# Editing a nanobody against isopentenyl-diphosphate delta-isomerase

The target was a bacterial isopentenyl-diphosphate delta-isomerase, the enzyme that interconverts the two five-carbon building blocks of isoprenoids. The site comprised a largely helical stretch near its C-terminus, where leucines lie among charged residues, together with neighbouring strands and loops.

Target sequence: MHDSIVPSELPVDTDEIVLVDEFDRPVGYSSKLPPHQDGGRLHRAFSVFLFDSQGRVLLQQRAAEKYHFGGLWTNACCSHPRRDQPVAEAARARLRYELGIDLPLRPLFSFIYRAEDPESGLTEHELDHIFIGDFDGTPQPRRTEVADWEWADPQALLRDILRRPGRYTPWFRLVLDRVLSEFACRRK

Starting nanobody, 125 residues: QVQLVESGGGLVQAGGSLRLACIASGRTSDIFIMAWFRQAPGKEREFVAAIWWNLGVTYYGESVKGRFTISRDNAKNTVYLQMNRLKPEDTAVYFCAAESPSQVVEPGEGDYGFWGQGTQVTVSS

Here is the predicted structure of the unmutated complex.
Amino acid sequence: MHDSIVPSELPVDTDEIVLVDEFDRPVGYSSKLPPHQDGGRLHRAFSVFLFDSQGRVLLQQRAAEKYHFGGLWTNACCSHPRRDQPVAEAARARLRYELGIDLPLRPLFSFIYRAEDPESGLTEHELDHIFIGDFDGTPQPRRTEVADWEWADPQALLRDILRRPGRYTPWFRLVLDRVLSEFACRRK
Amino acid sequence: QVQLVESGGGLVQAGGSLRLACIASGRTSDIFIMAWFRQAPGKEREFVAAIWWNLGVTYYGESVKGRFTISRDNAKNTVYLQMNRLKPEDTAVYFCAAESPSQVVEPGEGDYGFWGQGTQVTVSS
């Protein structure tokens, strides 16, 4: 068991995240902050990518007040499942919470990444489960989480990431090429 | 964990051409973007070109657009920079760079975690 610490000052809600090994096996549980300190502890997470019928990808701009990586552009939503929460259920619930979208999601793959946010000094170190879904509507963003959103053409997006990588979250840059490749295969 | 080795630099007359190569080794399955940068003496490092490893989408710095072409050969873990119509102001050390999930990365401009040693390109007038 790794050093899972839950602060005991107030009744802790159920915001525990799952610490994992590189094979996605639980090794502990923690409140949100400690795993993002001191170079980051590996924990389970998810990222959701949504595509419209034209093949455009839904982006969100994280609210400036977010815990880390505020103000950056990224995929539709991302977060982490709680203790004993199936990751697919967590992804669907978070998508609804942040963007008012509730639809079936399909798992695609998972990957491990590590990224430090210089503004907060916090580090993401995640085993990230990638989900995709199809959506042609208009998001209803929760403004405490989402500052803005847009539909982006994939080719233009890939070029803009190369031009201005600092506009985008690290995990989005790391995985987008693979997600788009695998999405194209599914669309025929 | 990724090592990058450049080759193909040298001396060339203005108007000429050179082709640089950068061979990646190590944990190359993690690479998703490769790029070329250059640095002239006393100047800041300048972005030249980048390419998405899988889909092959490219982006060029304004000073080289239309003259330089970045390409890759995934089977050889190699990225190339074809430099045509070279000018004296293209004189610099050219560096290959890569982004990979296993690197320690700060969010920001040019978050390339792996760099080659560089290869000198000199364009005579």
């Amino acid at each position: 068991m790794h050093d899972s610490i839950v602060p005991s000052e107030l009744p802790v809600d159920t915001d525990e995240i799952v610490l994992v090994d590189e094979f996605d096996r639980p090794v502990g549980y923690s409140s949100k902050l400690p795993p993002h300190q001191d170079g980051g502890r590996l924990h389970r997470a998810f990222s959701v990518f949504l595509f419209d019928s034209q093949g455009r990808v839904l982006l969100q701009q994280r609210a400036a007040e977010k815990y880390h990586f505020g103000g950056l552009w990224t995929n539709a939503c991302c977060s982490h499942p709680r203790r004993d929460q199936p990751v697919a259920e967590a992804a669907r619930a978070r998508l609804r919470y942040e963007l008012g979208i509730d639809l079936p999601l399909r798992p695609l793959f998972s990957f491990i990444y590590r990224a430090e946010d210089p503004e907060s000094g916090l580090t993401e170190h995640e085993l990230d489960h990638i989900f995709i879904g199809d959506f042609d509507g208009t998001p209803q963003p929760r403004r405490t989480e989402v500052a803005d959103w847009e539909w982006a053409d994939p080719q233009a997006l890939l070029r803009d990431i190369l031009r201005r990588p600092g506009r985008y979250t690290p995990w989005f840059r790391l995985v987008l090429d693979r997600v788009l490749s695998e999405f194209a295969c599914r669309r025929k | 964990q990724v090592q990058l080795v450049e080759s193909g630099g040298g001396l060339v007359q203005a108007g000429g051409s050179l082709r640089l190569a950068c061979i990646a080794s190590g944990r190359t399955s993690d690479i998703f973007i490769m790029a070329w940068f250059r640095q002239a003496p006393g100047k800041e490092r300048e972005f030249v070109a980048a390419i998405w490893w899988n889909l092959g989408v490219t982006y060029y710095g304004e000073s080289v657009k239309g003259r330089f072409t970045i390409s890759r050969d995934n089977a050889k873990n190699t990225v190339y920079l074809q430099m045509n119509r070279l000018k004296p102001e293209d004189t610099a050390v050219y560096f290959c760079a890569a982004e990979s999930p296993s690197q320690v990365v700060e969010p920001g401009e040019g978050d390339y975690g792996f760099w080659g040693q560089g290869t000198q390109v000199t364009v005579s007038s």

Residues are numbered sequentially along each chain, without an antibody numbering scheme. All structures and binding changes here were computed, and none was measured. Each mutant was made from the running best, initially the starting nanobody, and compared with it.

## 1. Phe32→Leu/Ile51→Asn

In the binder's CDR1, Phe32 lay against the target's Arg173 and Leu174, while Ile51 in CDR2 only grazed target Leu162. Replacing both was expected to reduce affinity sharply, and the mutant was dropped.

The new residues kept the same partners, but the pose shifted and binder Asn54 lost its hydrogen bonds to target Asp177. Ile51 normally points into a nanobody's core, so a polar replacement may have unsettled CDR2, though the edits were not separated.

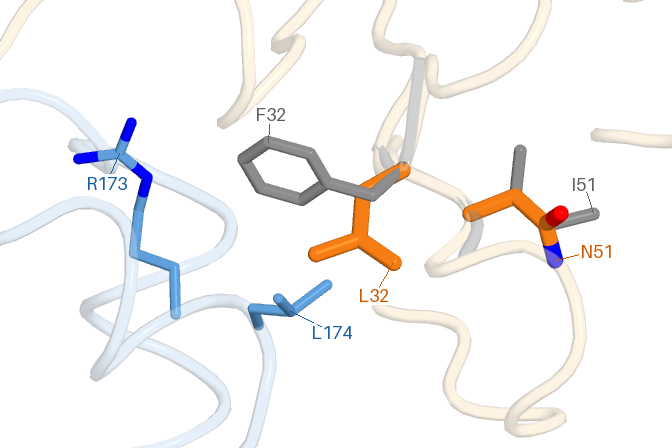
Phe32→Leu/Ile51→Asn near target Arg173 and Leu174, with the old binder laid onto the new pose, old side chains gray, new ones orange and target residues blue. The close-ups each come from a single predicted structure, whose polar contacts are dashed; the discussion ignores those that don't recur across predictions.

## 2. Asn54→Val/Tyr59→Arg

Binder Asn54 hydrogen-bonded to target Asp177 through both backbone and side chain, and binder Tyr59 rested on target Leu162 and Arg163. The expected result was reduced affinity, so neither edit was kept.

Val54 retained only the backbone bond. Arg59 reached the same residues as the tyrosine but brought a positive charge close to target Arg163, making repulsion a plausible contributor.

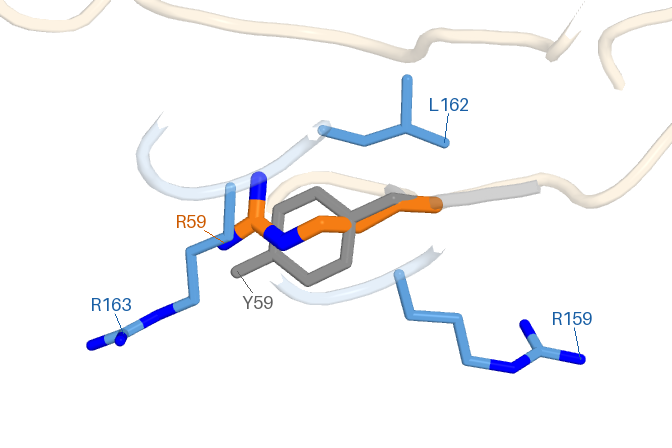
Tyr59→Arg beside target Arg159, Leu162 and Arg163.

## 3. Val57→Tyr

Val57, in the binder's CDR2, sat against the target's Leu158 and Arg159. This single edit was expected to reduce affinity greatly and was discarded.

The mutant could not be placed reliably on the target, leaving no new contacts to interpret. A compact valine presumably fitted against the helix where a long aromatic side chain had too little room.

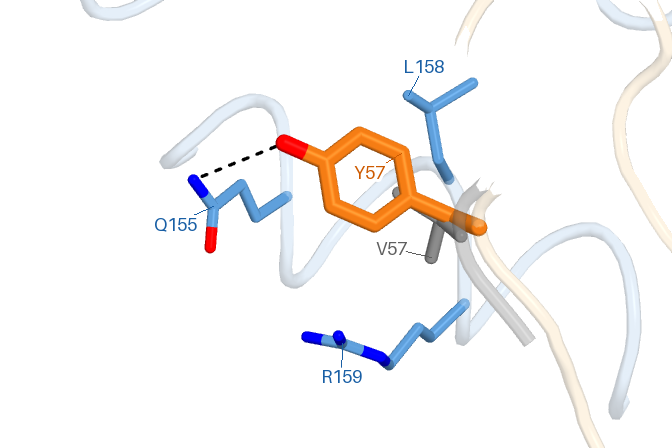
Val57→Tyr with target Gln155, Leu158 and Arg159.

## 4. Trp52→Val/Val105→Trp

Binder Trp52 covered target Leu158, Ile161, Leu162 and Asp177, and hydrogen-bonded to the Leu158 backbone. In CDR3, Val105 merely brushed target Arg114, Ala115, Glu116 and Arg173. Exchanging the two residue types was expected to reduce affinity, and the running best stood.

Val52 lost the hydrogen bond and no longer reached target Ile161. Trp105 met target Ala115 and Pro170, and binder Pro101 gained a backbone bond to target Arg114, but these apparently did not make up for the missing indole.

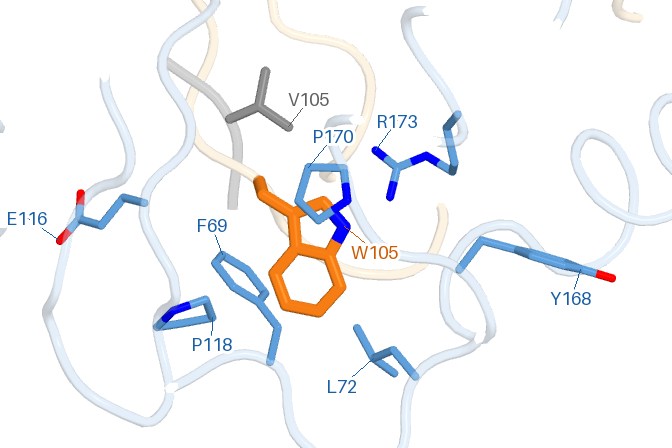
Val105→Trp among target residues including Glu116, Pro170 and Arg173.

## 5. Phe32→Tyr/Leu55→Ser

Binder Phe32 contacted target Arg173 and Leu174. Leu55, in CDR2, bonded to target Asp177 through its backbone and leaned on that residue, Leu180 and Ser181. Expected affinity was essentially unchanged, and the edits were not adopted.

Tyr32 kept only Leu174. Ser55 gave up the leucine's packing but added a side-chain hydrogen bond to Asp177, while binder Asn54 lost its own. The new polar contact may have offset the losses.

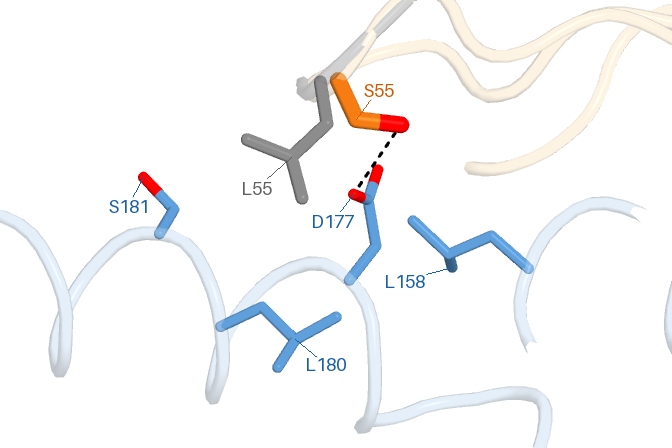
Leu55→Ser with target Leu158, Asp177, Leu180 and Ser181.

## 6. Leu55→Glu/Thr58→Pro

Here the binder's Leu55, seated by target Asp177, Leu180 and Ser181, was changed along with Thr58, which had only marginal contact with target Arg159 and Leu162. A steep reduction in affinity was expected, and the pair was set aside.

No dependable binding arrangement emerged. Glutamate would put a negative charge beside target Asp177, and proline could distort the binder strand leaving CDR2. Either might have been enough.

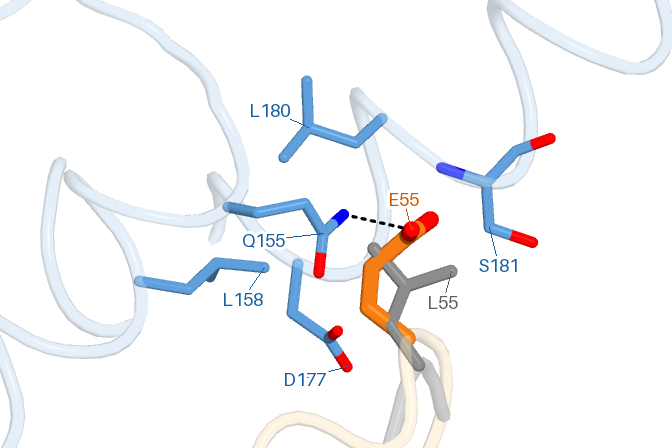
Leu55→Glu near target Asp177, Leu180 and Ser181.

## 7. Tyr59→Phe/Asp111→Ser

Binder Tyr59 lay over target Leu162 and Arg163, and Asp111 in CDR3 formed a salt bridge with target Arg173. The mutant was expected to leave affinity about where it was, so the running best remained.

Phe59 kept both contacts and added target Arg159, suggesting that the ring mattered more than its hydroxyl. Ser111 held Arg173 by a hydrogen bond instead, although binder Phe32 lost touch with that arginine.

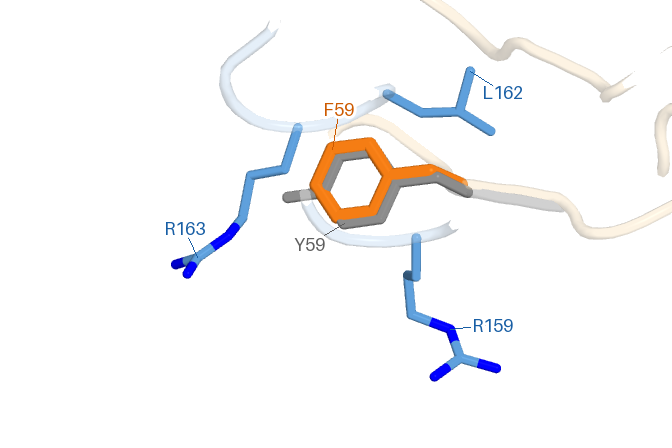
Tyr59→Phe against target Arg159, Leu162 and Arg163.

## 8. Ala50→Trp/Trp52→Leu

Binder Ala50 touched target Leu162, next to the patch from Leu158 to Asp177 covered by binder Trp52. Moving the tryptophan in this way was expected to reduce affinity severely, and it was not carried forward.

The modelled complex was too uncertain to read. Leucine cannot supply the indole's hydrogen bond, and tryptophan at 50 may have crowded target Leu162, but their shares of the loss are unknown.

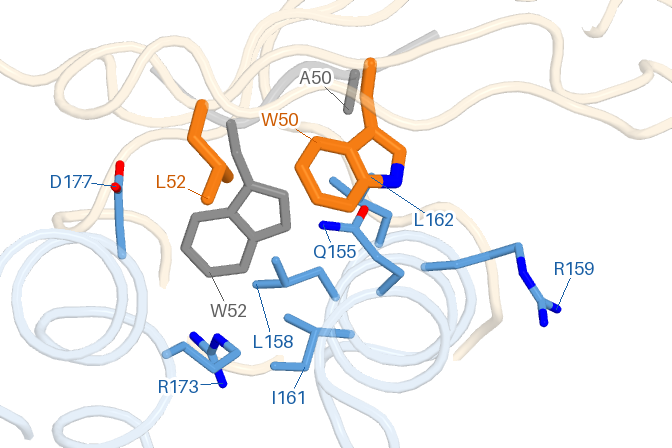
Ala50→Trp/Trp52→Leu with target residues including Leu158, Ile161, Leu162 and Asp177.

## 9. Trp52→Val/Tyr59→Asp

These edits replaced two binder aromatics that shared target Leu162, with Trp52 also reaching Leu158, Ile161 and Asp177, and Tyr59 reaching Arg163. Affinity was expected to fall a long way, and the mutant was rejected.

Val52 retained only Leu162. Asp59 made a salt bridge with Arg163 but left Leu162, the pose moved, and binder Leu55 lost its backbone bond to Asp177. A complementary charge seemed a poor exchange for covering the hydrophobic patch.

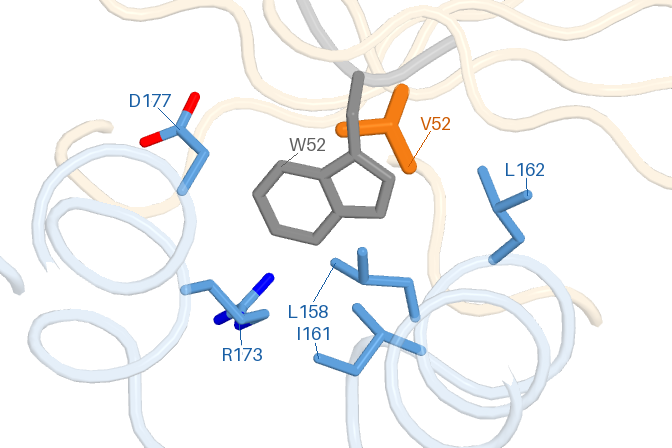
Trp52→Val with target Leu158, Ile161, Leu162, Arg173 and Asp177.

## 10. Asn54→Ser

This edit shortened binder Asn54, whose side chain and backbone both bonded to target Asp177. No appreciable change in affinity was expected, and asparagine stayed in the running best.

Ser54 preserved the backbone bond and stayed against Asp177, without the side-chain bond. That bond was therefore probably dispensable, which points toward Arg59 as the likelier problem in mutant 2.

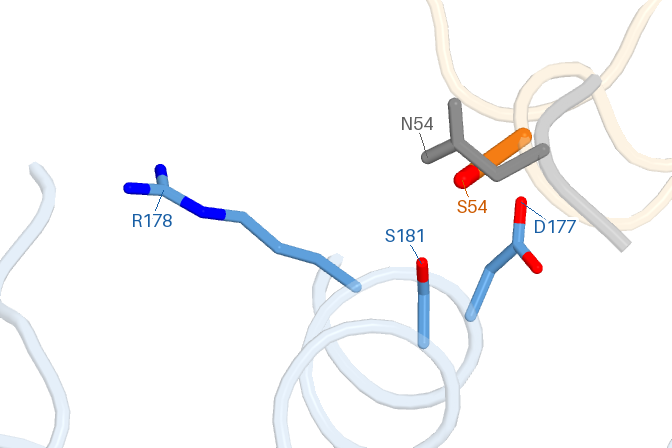
Asn54→Ser beside target Asp177, Arg178 and Ser181.

## 11. Leu55→Gly/Val104→Pro

Binder Leu55 nestled against target Asp177, Leu180 and Ser181, whereas Val104 in CDR3 just skimmed target Glu116. Together the edits were expected to reduce affinity drastically, and both were left behind.

Gly55 kept only its backbone bond to Asp177, Pro104 made no lasting contact, and the pose shifted. Unlike serine, glycine offered nothing in place of the leucine's packing, and proline may also have constrained CDR3 unfavourably.

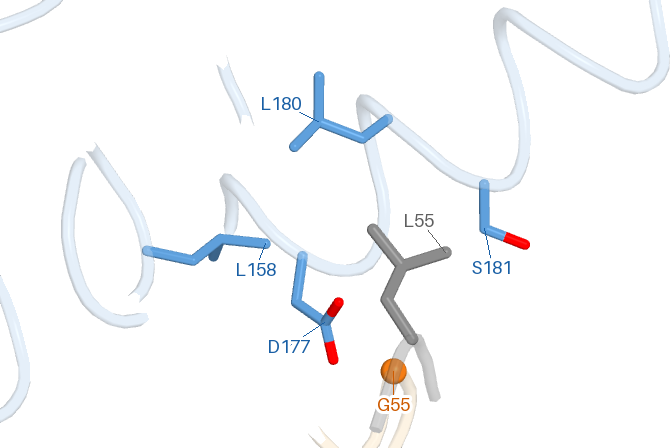
Leu55→Gly near target Leu158, Asp177, Leu180 and Ser181.

## 12. Ala50→Leu/Pro107→Lys

The binder's Ala50 met target Leu162, and Pro107 in CDR3 rested on target Asp117. Reduced affinity was expected from this pair, which was not retained.

Lys107 found no stable partner despite the acidic residues nearby. Leu50 still touched Leu162, but binder Ile33 no longer did, and binder Trp52 lost its hydrogen bond to target Leu158. Extra bulk at 50 may have displaced its neighbours, consistent with mutant 8.

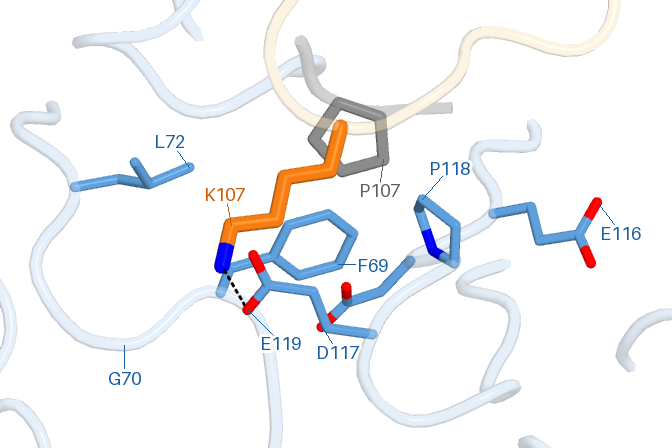
Pro107→Lys near target Glu116, Asp117, Pro118 and Glu119.

## 13. Gln103→Arg/Glu106→Tyr

Both edits fell in the binder's CDR3, where Gln103 glanced off target Arg114 and Glu106 contacted target Pro118. They were expected to enhance affinity, and the mutant became the running best.

Tyr106 settled against target Phe69, Leu72, Asp117 and Gly166 and hydrogen-bonded to the Gly166 backbone. Backbone-to-backbone bonds also formed from binder Pro101 to target Arg114, and from binder Val104 and Tyr106 to target Glu116. The ring probably anchored CDR3 along this strand while removing a negative charge from an acidic neighbourhood. Arg103 touched Arg114 and Glu116 only lightly, but its contribution was not isolated.

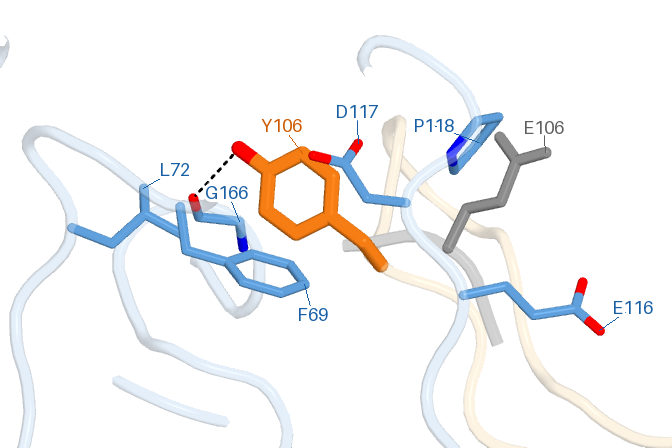
Glu106→Tyr among target Phe69, Leu72, Glu116, Asp117, Pro118 and Gly166.

## 14. Asn54→Ile

In the new running best, binder Asn54 still made its backbone and side-chain bonds to target Asp177. Isoleucine here was expected to enhance affinity, and it was carried forward with Arg103 and Tyr106.

Ile54 kept the backbone bond and extended its packing to target Arg178. Neither serine nor valine had reached that residue, albeit with the earlier CDR3, so the larger nonpolar side chain probably gained by lying along the arginine's aliphatic stem.

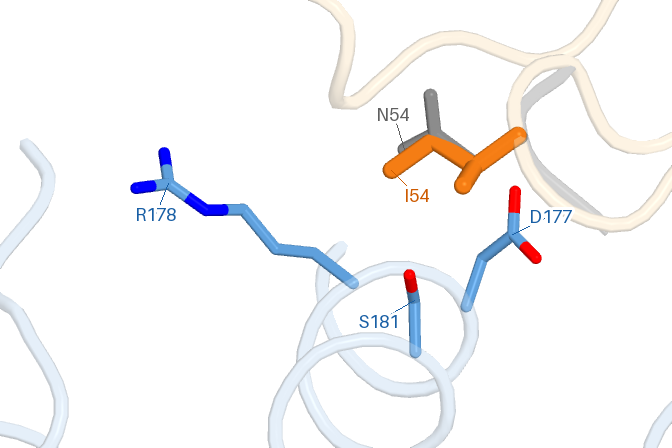
Asn54→Ile with target Asp177, Arg178 and Ser181.

## 15. Leu55→Lys/Tyr106→His

Binder Leu55 adjoined target Asp177, Leu180 and Ser181, while Tyr106 now lay against target Phe69, Leu72, Asp117 and Pro170. This mutant was expected to reduce affinity substantially and did not replace the running best.

Lys55 touched target Leu158, Asp177 and Leu180 without forming a salt bridge. His106 kept most of the tyrosine's partners, trading Pro170 for Gly166. Elsewhere, binder Ile31 lost the hydrophobic contacts it had by then acquired with target Phe111, Leu174 and Val175, which may explain part of the drop.

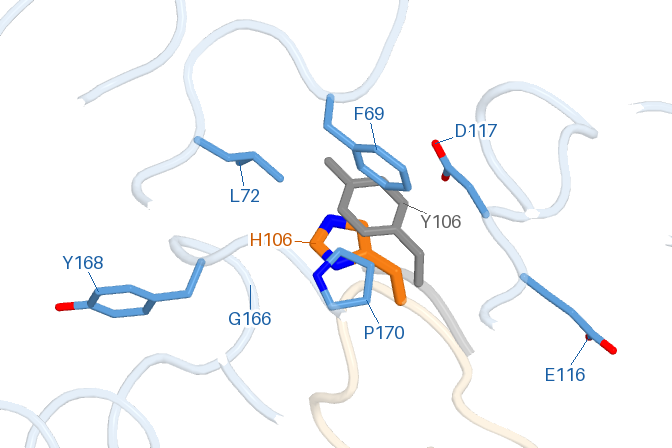
Tyr106→His with target residues including Phe69, Leu72, Asp117, Gly166 and Pro170.

## 16. Ile33→Leu/Leu55→Lys

Ile33, in the binder's CDR1, now scarcely reached target Leu162 and Arg173, and Leu55 held its place by target Asp177, Leu180 and Ser181. A large reduction in affinity was expected, so the edits were discarded.

Leu33 contacted Leu162, and Lys55 kept the leucine's partners while adding target Leu158. Yet binder Ile31 again lost its hydrophobic contacts. Lysine, common to both mutants, was the likely cause, perhaps because its charge sat unpaired among leucines, though it was never tried alone.

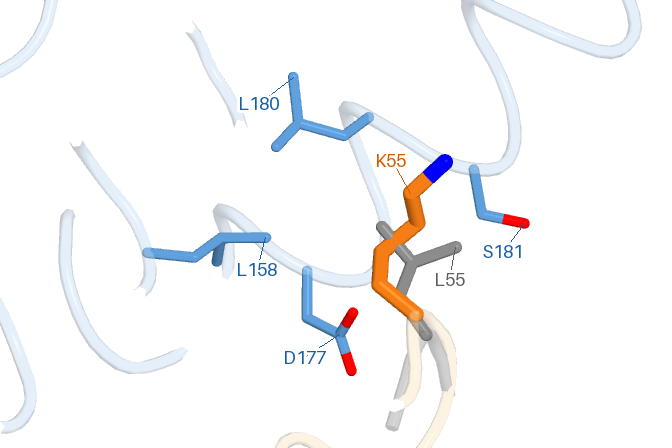
Leu55→Lys beside target Leu158, Asp177, Leu180 and Ser181.

## What the target wants from a binder

The best design overall was mutant 14, carrying Asn54→Ile/Gln103→Arg/Glu106→Tyr. Its interface was confidently predicted, and it was expected to enhance affinity greatly over the start.

Final sequence: QVQLVESGGGLVQAGGSLRLACIASGRTSDIFIMAWFRQAPGKEREFVAAIWWILGVTYYGESVKGRFTISRDNAKNTVYLQMNRLKPEDTAVYFCAAESPSRVVYPGEGDYGFWGQGTQVTVSS

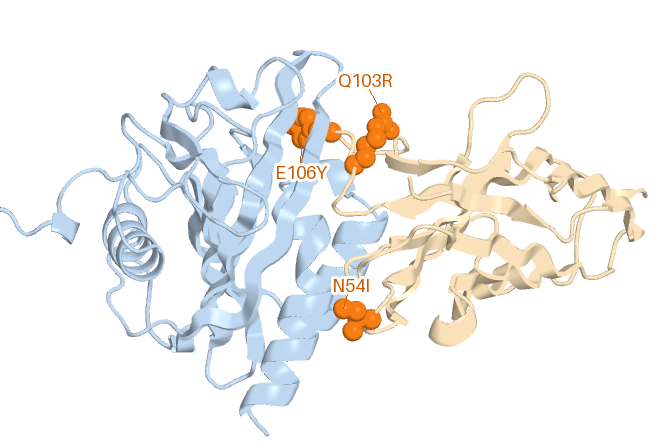
The whole final complex, with the target pale blue, the binder pale orange and the side chains that differ from the start as orange spheres.

On the helical side, the predictions favoured covering target Leu158, Ile161 and Leu162 with binder Trp52 and an aromatic ring at 59, flanked by compact residues at 50 and 57. Target Asp177 was held by the backbone of binder residues 53 to 55. Isoleucine was preferred at 54, and leucine suited 55, although serine was tolerated in one pairing. Binder Ile31 covered target Phe111, Leu174 and Val175 in the final model, but was never varied.

On the strand side, they favoured CDR3 pairing its backbone with target Arg114 and Glu116, with binder Tyr106 against target Phe69, Leu72 and Pro170. Binder Arg103 and Glu99 ended in salt bridges with target Glu116 and Arg173, respectively.

The predictions argued against bulk at binder position 57 and, with less certainty because those edits came in pairs, against bulk at 50, shrinking Trp52, charge at 55 or 59, and glycine at 55.